The binder covered a largely hydrophobic surface, formed by a helix and neighbouring loops and edged with charged residues, on the mannitol-specific phosphotransferase enzyme IIA component from Bacilli.

Target sequence: MELKQTDIKLNQTFADKEAAIRFAGELLVEQGYVQTAYIEKMIERDALTSTFIGNQVAIPHGTEGSNELINESGIVIIQVPEGVDFDGNEVKVVIGIAGADGEHLDVLSNIAIVCSEEENVAEIIHAKSAQAVIDLFEGSDL

The starting design was a 66-residue minibinder that engaged this surface through its second and third helices: SELERLRKMLIEALPEYEKEIEEALEKYEPQLLFLFRAAMIFYGGDEEKTKKYMAKVMKKYIKKMQ

Predicted starting complex, target first:
């Protein structure tokens, strides 16, 4: 998995999960990974069941039928030091995912390897540079 | 439990690797449970897609342990 410094936004604050999800979707658009319509698909997906995965991490992504809105597989990572509520769970790392079925196997496993350890999530939350986050993910491949 | 659900799913998908699956779950439980939750969420609760994904990952863990 190859992360770009521009895939990562530090020190963001959001009033609610919808604002956080929209920001992640807008960054996915800006990076060229998805079309604008994908943002609403991310909102729709989270509304069905939360995209919170534990350890202060959420993985907002589009609905199953939104694959045609994906131009290129990729992720964005958003540091939210003050936290944002996802359905009763505090989230400080929001990872927006653009990926079709079967095209993102390594992405999901890399996220899990990094974020299953609370110490690694703390490193993301307190990171002072995009490169520090990149180094953490690139050092954790299966 | 979540661990029992994962174990059952993996043994169903890879019955020839039951011993190796038990060893991998014992050694890598936090990673594999977190991944299982992430995959279930990513695939919207689709157990067949999650099972296929987790089986591919489990084979990598088994290879890593050899």
């Amino acid at each position: 998995m190859e992360l770009k410094q521009t895939d990562i936004k530090l020190n963001q604050t959001f009033a609610d999960k919808e604002a956080a999800i929209r920001f992640a979707g807008e960054l996915l658009v800006e990076q060229g990974y998805v079309q604008t319509a994908y943002i609403e698909k991310m909102i729709e997906r989270d509304a069905l069941t939360s995209t919170f995965i534990g350890n202060q991490v959420a993985i907002p992504h589009g609905t199953e039928g939104s694959n045609e809105l994906i131009n290129e597989s990729g992720i964005v990572i958003i540091q939210v030091p003050e936290g944002v509520d996802f359905d009763g769970n505090e989230v400080k790392v929001v990872i927006g995912i653009a990926g079709a079925d079967g095209e993102h196997l390594d992405v999901l496993s890399n996220i899990a390897i990094v974020c299953s350890e609370e110490e690694n999530v703390a490193e993301i939350i307190h990171a002072k540079s995009a490169q520090a986050v990149i180094d953490l993910f690139e050092g954790s491949d299966l | 439990s979540e661990l029992e659900r994962l174990r059952k799913m993996l043994i169903e998908a890879l019955p020839e690797y039951e011993k190796e699956i038990e060893e991998a779950l014992e050694k890598y439980e936090p990673q594999l449970l977190f991944l299982f939750r992430a995959a279930m969420i990513f695939y919207g609760g689709d157990e067949e897609k999650t099972k296929k994904y987790m089986a591919k990952v489990m084979k990598k863990y088994i290879k890593k342990m050899q």

All structures and binding verdicts here were computed, and none came from experiment. Each mutant was built on the incumbent, the best design so far, and compared with it. Substituted residues are the binder's, and their contact partners the target's.

The first mutant had glutamine in place of Arg37, which lay against target Ile53, and serine in place of Tyr43, which grazed Asp101, Gly102 and His104. It was inferior by the score. Gln37 only skimmed the Ile53 loop and Ser43 found no stable partner, suggesting that the shorter side chains gave up useful coverage.

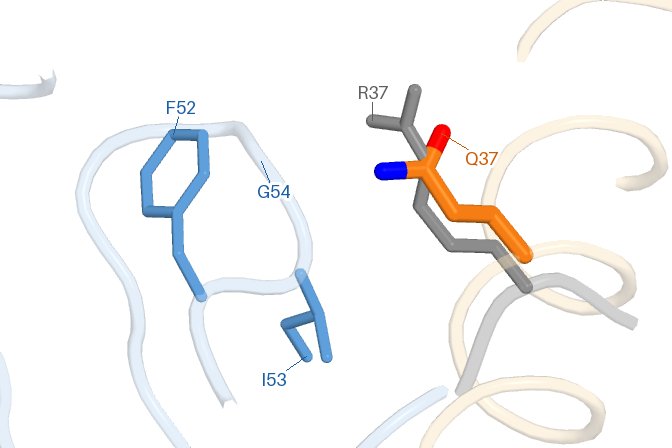
Glutamine (orange) in place of Arg37 (gray), with target Phe52, Ile53 and Gly54 (blue). These views use one predicted model apiece and draw its polar contacts as dashes; the discussion ignores those that don't recur across predictions.

Next came tyrosine in place of Ile41, which nestled among target Thr51, Ile53 and Ile59, and isoleucine in place of Lys56, which touched Leu105. The pair was predicted to impair binding greatly. Tyr41 traded Thr51 and Ile59 for Phe52, and Ile56 scarcely reached Leu105. The ring was probably too bulky for the site isoleucine had occupied.

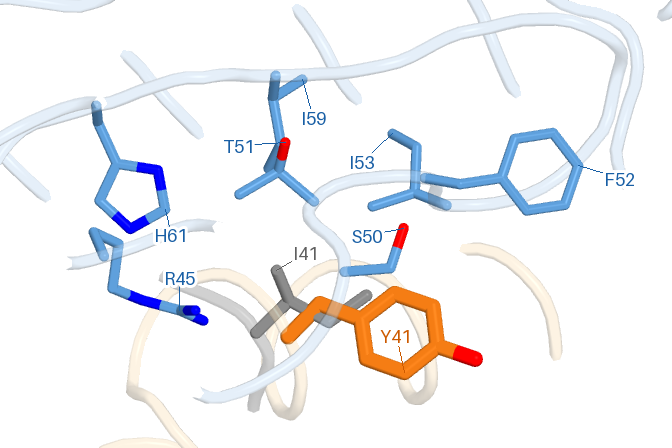
Tyrosine in place of Ile41, with target Thr51, Phe52, Ile53 and Ile59.

Serine in place of the same Ile41 was combined with leucine in place of Ala39, which brushed target Leu108. This mutant was inferior by the score. Ser41 hydrogen-bonded to Arg45 but lost the hydrophobic packing, while Leu39 added little. Polar bonds apparently could not replace nonpolar contact there.

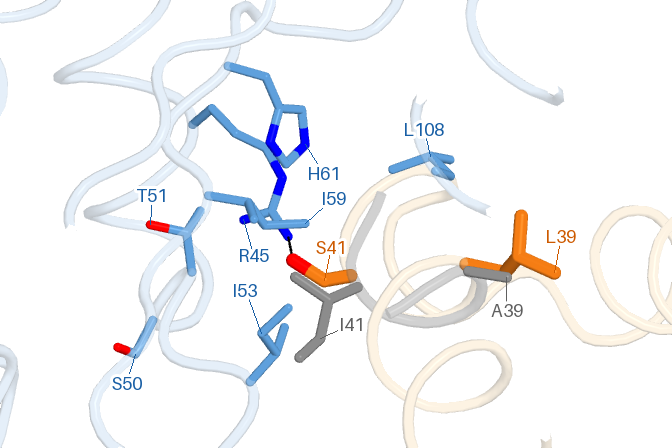
Serine in place of Ile41 and leucine in place of Ala39, with target Arg45, Ile53, Ile59 and Leu108.

Binder Phe34 spanned the target's Ile53–Asn55 loop and helix residues Ala112, Cys115 and Ser116. Isoleucine in place of Phe34, with phenylalanine in place of Lys56 beside Leu105, was predicted to impair binding. Ile34 lost Ala112 and Cys115, and Phe56 found no new partner. Isoleucine seemed too short to bridge loop and helix fully.

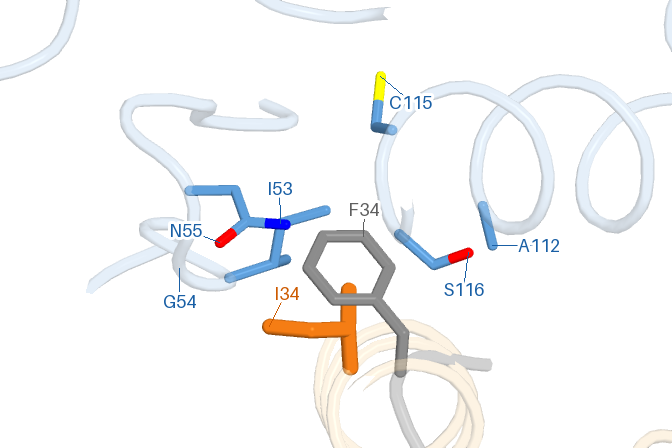
Isoleucine in place of Phe34, with target Ile53, Asn55, Ala112 and Cys115.

Another mutant carried glutamate in place of Leu35, which touched target Leu108, Ser109 and Ala112, and tyrosine in place of Phe42, which sat among Ile59, His61, Ile97, His104 and Leu108. It was about level by the score and was not kept. Tyr42 preserved the ring's contacts, while Glu35 lost Leu108 but hydrogen-bonded to Ser109, perhaps an even exchange.

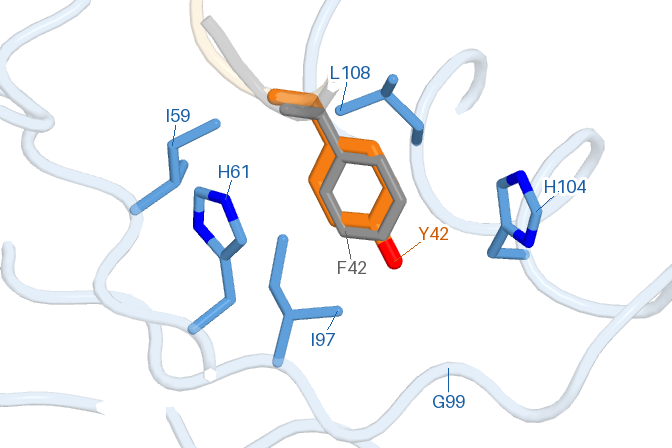
Tyrosine in place of Phe42, with target Ile59, His61, Ile97, His104 and Leu108.

Leucine was then put in place of both Arg37, which rested on target Ile53, and Val57, which grazed Leu142. Predicted binding hardly changed, and the starting design stayed. Leu37 let go of the target as Leu57 met Ser109, so loss and gain may have cancelled.

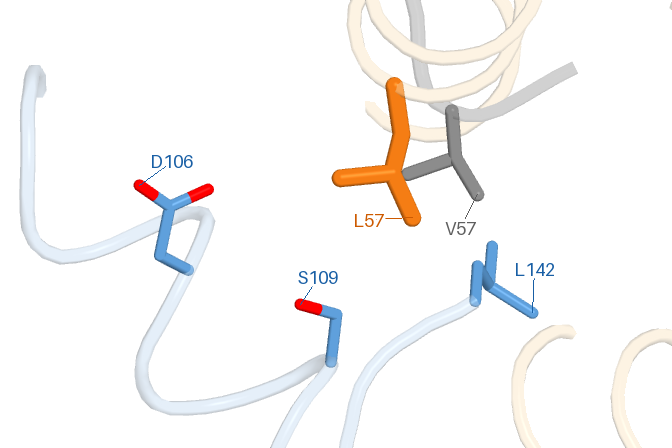
Leucine in place of Val57, with target Asp106, Ser109 and Leu142.

Valine in place of the bridging Phe34 came with glutamate in place of Tyr53, which covered target Leu105 and Leu108 and hydrogen-bonded to that helix's backbone. The result was far inferior by the score. Val34 held only Ala112 and Ser116, and Glu53 only Leu105. Losing the bridge and setting a charge beside leucines were both plausible costs.

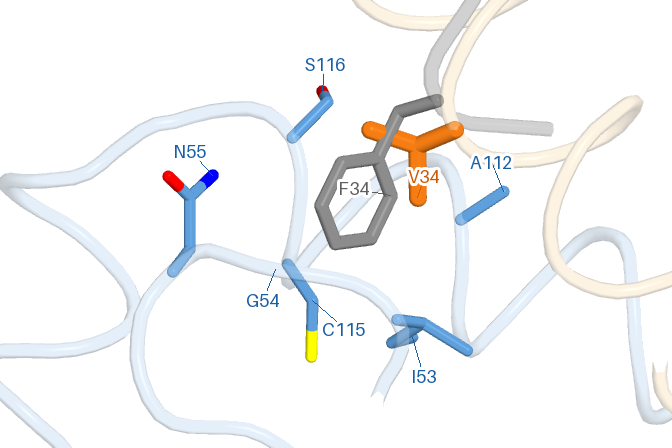
Valine in place of Phe34, with target Ile53, Asn55, Ala112 and Ser116.

The next mutant had valine in place of Ile41, amid target Thr51, Ile53 and Ile59, and tryptophan in place of Lys56, on Leu105. It was predicted to improve binding and became the incumbent. Val41 kept that packing and the backbone hydrogen bond to Arg45, while Trp56 spread across Leu105, Asp106 and Leu142. The broad indole may have outweighed the salt bridges lost to target Asp101 and Asp106, though neither substitution was tested alone.

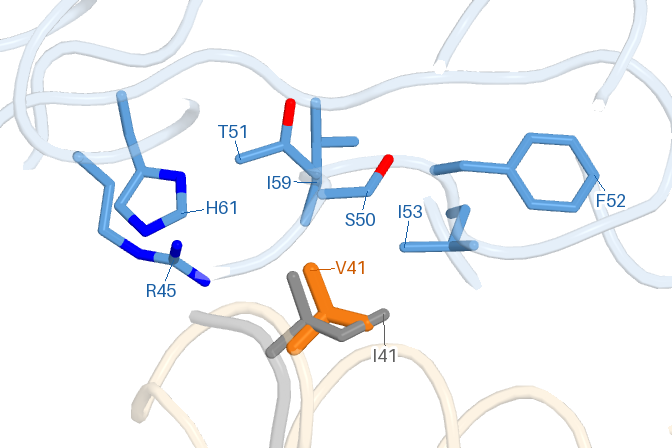
Valine in place of Ile41, with target Arg45, Thr51, Ile53 and Ile59.

Valine in place of Phe42, whose ring filled the pocket around target His61, was paired with leucine in place of Tyr43, by then hydrogen-bonded to His104. This was far inferior by the score. Val42 retained only Leu108, and Leu43 made no lasting contact. The histidine-lined pocket likely needed the reach and flat face of an aromatic ring.

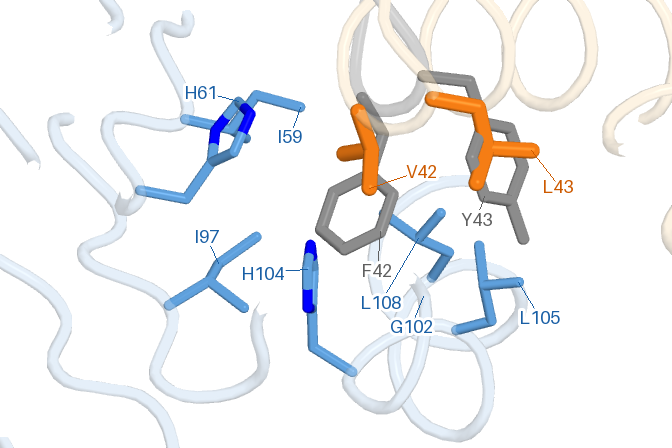
Valine in place of Phe42 and leucine in place of Tyr43, with target His61, His104 and Leu108.

Methionine in place of Phe34, between the target's loop and helix, accompanied tyrosine in place of Phe42 in the His61 pocket. The mutant was superior by the score, and both substitutions were carried forward. Met34 kept all the old partners but Gly54, Tyr42 lost Ile59 and Ile97, and binder Ala38 gained target Leu108. Flexible methionine may have let the helix settle, but the contacts did not clearly explain the gain.

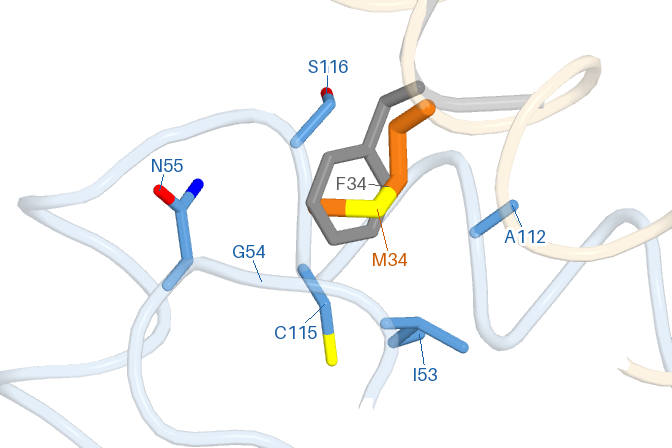
Methionine in place of Phe34, with target Ile53, Asn55, Ala112 and Cys115.

Then came leucine in place of Ala38, which touched target Ile53 and Leu108, and aspartate in place of Val41, which touched Thr51, Ile53 and Ile59. Together they were predicted to impair binding severely. Leu38 added Ile111 and Ala112, and Asp41 formed a salt bridge with Arg45, but binder Tyr43 lost target His104. Burying a carboxylate or crowding the interface could have cost more than the new contacts returned.

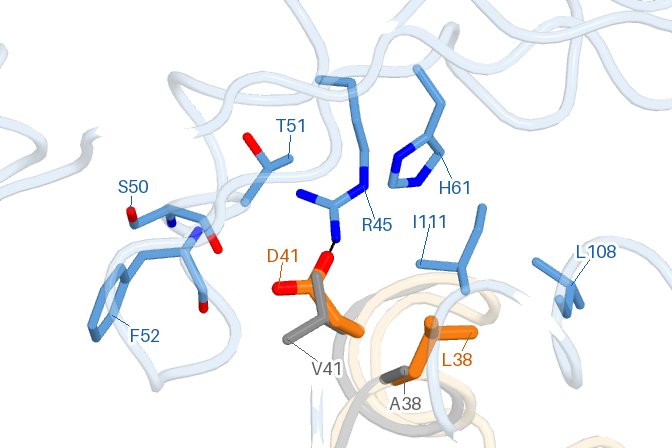
Aspartate in place of Val41 and leucine in place of Ala38, with target Arg45, Leu108 and Ile111.

Lysine in place of Gln31, which skimmed target Ile113 and Ser116, was joined by glutamate in place of Leu35, then on Ser109 and Ala112. Superior by the score, this mutant took over as incumbent. Lys31 lay along Ile113 and Ser116 and formed a salt bridge with Glu117, while Glu35 added a hydrogen bond to Ser109. Long side chains with charged tips seemed to suit this partly polar edge.

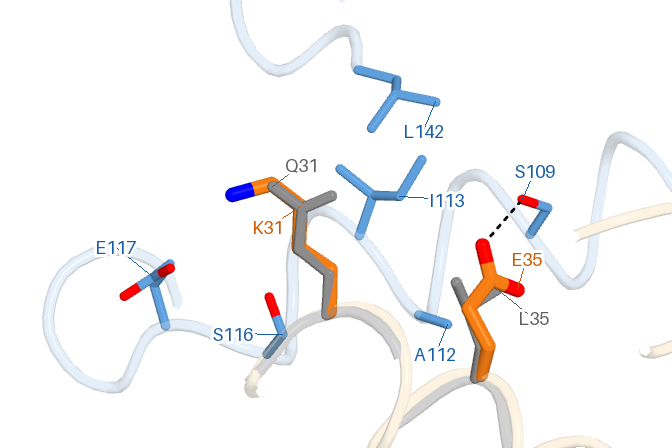
Glutamate in place of Leu35 and lysine in place of Gln31, with target Ser109, Ile113 and Glu117.

Phenylalanine in place of the bridging Met34 was tried with methionine in place of Val41, the neighbour of target Thr51, Ile53 and Ile59. The combination was far inferior by the score. Phe34 regained Gly54, but Met41 packed against Ile53 alone and binder Ala38 lost target Leu108. An unbranched chain at position 41 probably fitted less snugly than valine.

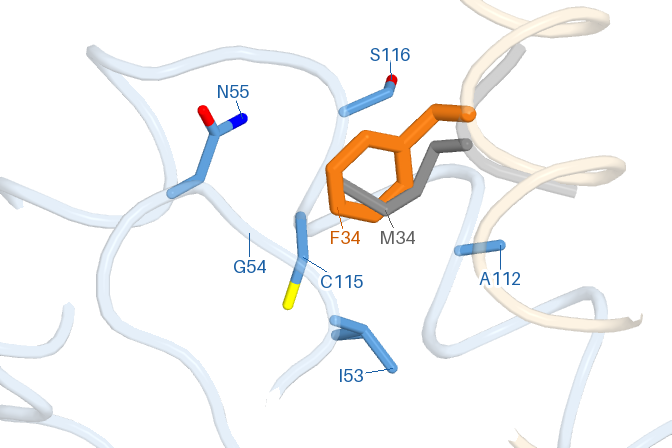
Phenylalanine in place of Met34, with target Ile53, Gly54, Asn55 and Cys115.

A further mutant had proline in place of Glu35, which hydrogen-bonded to target Ser109, and glutamine in place of Tyr61, which leaned on Leu142. It was predicted to impair binding sharply. Pro35 touched only Ala112, and Gln61 had no steady partner. Proline, lacking an amide hydrogen, may also have strained the binder's second helix.

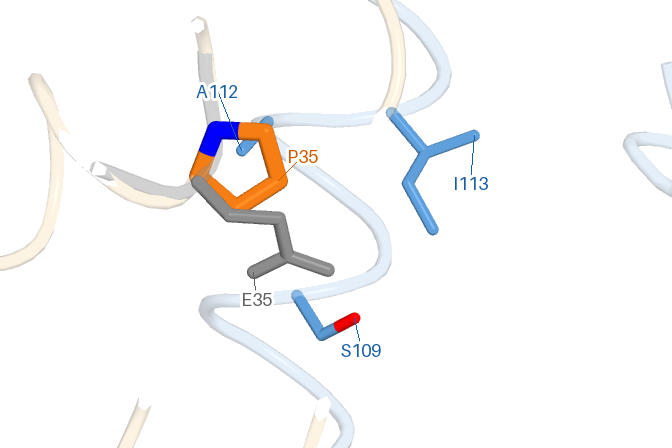
Proline in place of Glu35, with target Ser109, Ala112 and Ile113.

Serine in place of Glu35, the partner of target Ser109, came with lysine in place of Trp56, which now covered Leu105, Asp106 and Ser109. This was inferior by the score. Ser35 merely grazed Ala112, and Lys56 held only Leu105. A restored salt bridge from binder Lys60 to target Asp106 apparently did not make up for the thinner coverage.

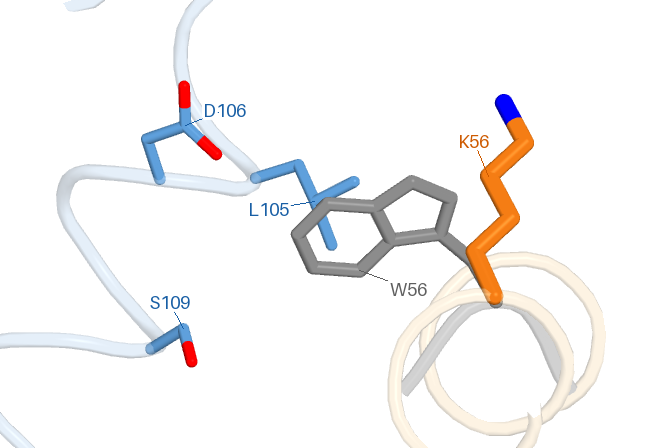
Lysine in place of Trp56, with target Leu105, Asp106 and Ser109.

Lysine in place of Trp56, over that same patch, was also combined with phenylalanine in place of Met34, between target Ile53 and Cys115. These reversions were predicted to impair binding. Lys56 again reached only Leu105, and although Phe34 added Gly54, binder Ala38 again lost target Leu108. Either loss of packing could have contributed.

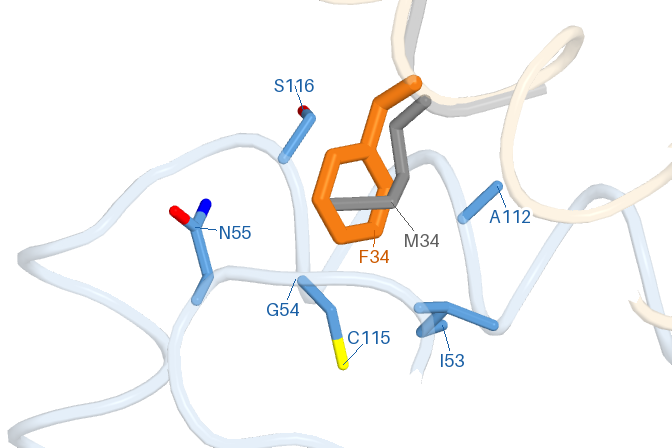
Phenylalanine in place of Met34, with target Ile53, Gly54, Ala112 and Ser116.

Alanine in place of Gly44, a loop residue grazing target Arg45, accompanied tyrosine in place of Lys49, which formed a salt bridge with Glu64. The mutant was roughly equal by the score, and the incumbent stood. Ala44 still just brushed Arg45, and Tyr49 scarcely met Glu64, suggesting that this salt bridge mattered little.

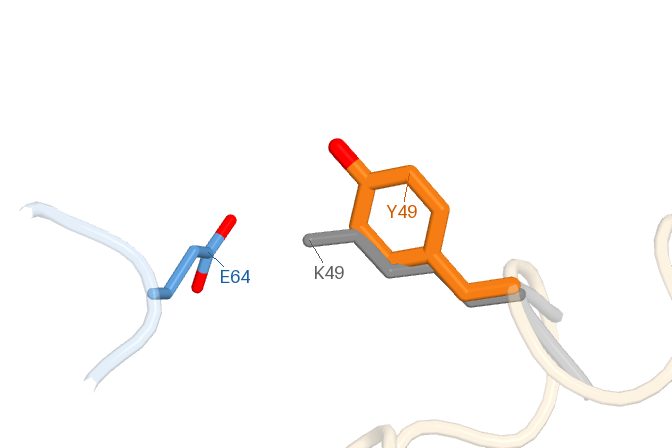
Tyrosine in place of Lys49, with target Glu64.

Serine in place of Glu35, on target Ser109 and Ala112, was paired with phenylalanine in place of Tyr61, on Leu142. The pair was inferior by the score. Phe61 kept its contact, but Ser35 and binder Lys60 no longer bonded to Ser109, and binder Lys31 lost its salt bridge to target Glu117. Serine's short reach was the likelier cause.

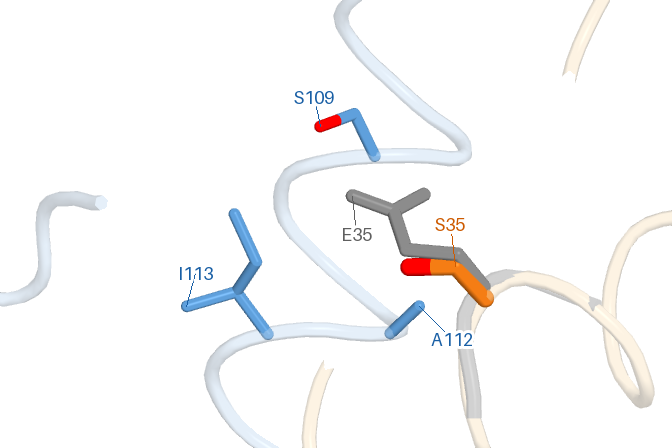
Serine in place of Glu35, with target Ser109, Ala112 and Ile113.

The best design overall carried Lys31, Met34, Glu35, Val41, Tyr42 and Trp56: SELERLRKMLIEALPEYEKEIEEALEKYEPKLLMEFRAAMVYYGGDEEKTKKYMAWVMKKYIKKMQ

It was far superior to the start by the score, and its interface was predicted with confidence.

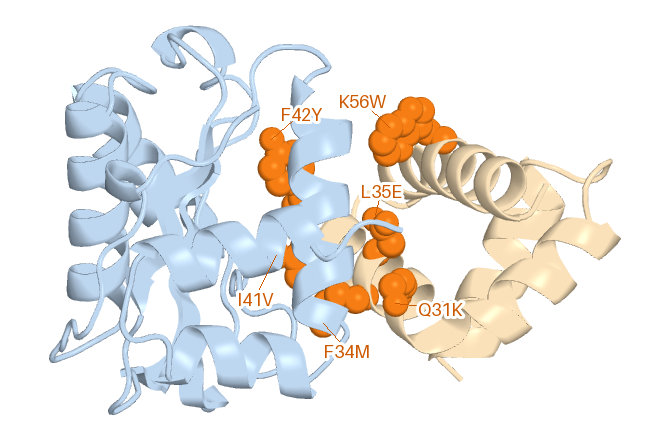
The final complex, with the target pale blue, the binder pale orange and side chains that differ from the start as orange spheres.

Because substitutions came in pairs, the preferences at single positions remain inferences. On the binder's second helix, the predictions favored a long hydrophobic side chain at 34, methionine in the best design, to bridge the target's Ile53 loop and Cys115. They also favored a small residue at 38, a beta-branched hydrophobic one at 41 against target Thr51, Ile53 and Ile59, and aromatic rings at 42 and 43 by target His61 and His104. At the polar edge, they favored lysine at 31 for target Glu117 and glutamate at 35 for target Ser109. On the third helix, they favored binder Tyr53 and Trp56 covering the surface around target Leu105.

The predictions went against designs with short branched residues at binder position 34, a bulkier residue at 38, polar, aromatic or long side chains at 41, serine or proline at 35, or no ring at 42 or 53.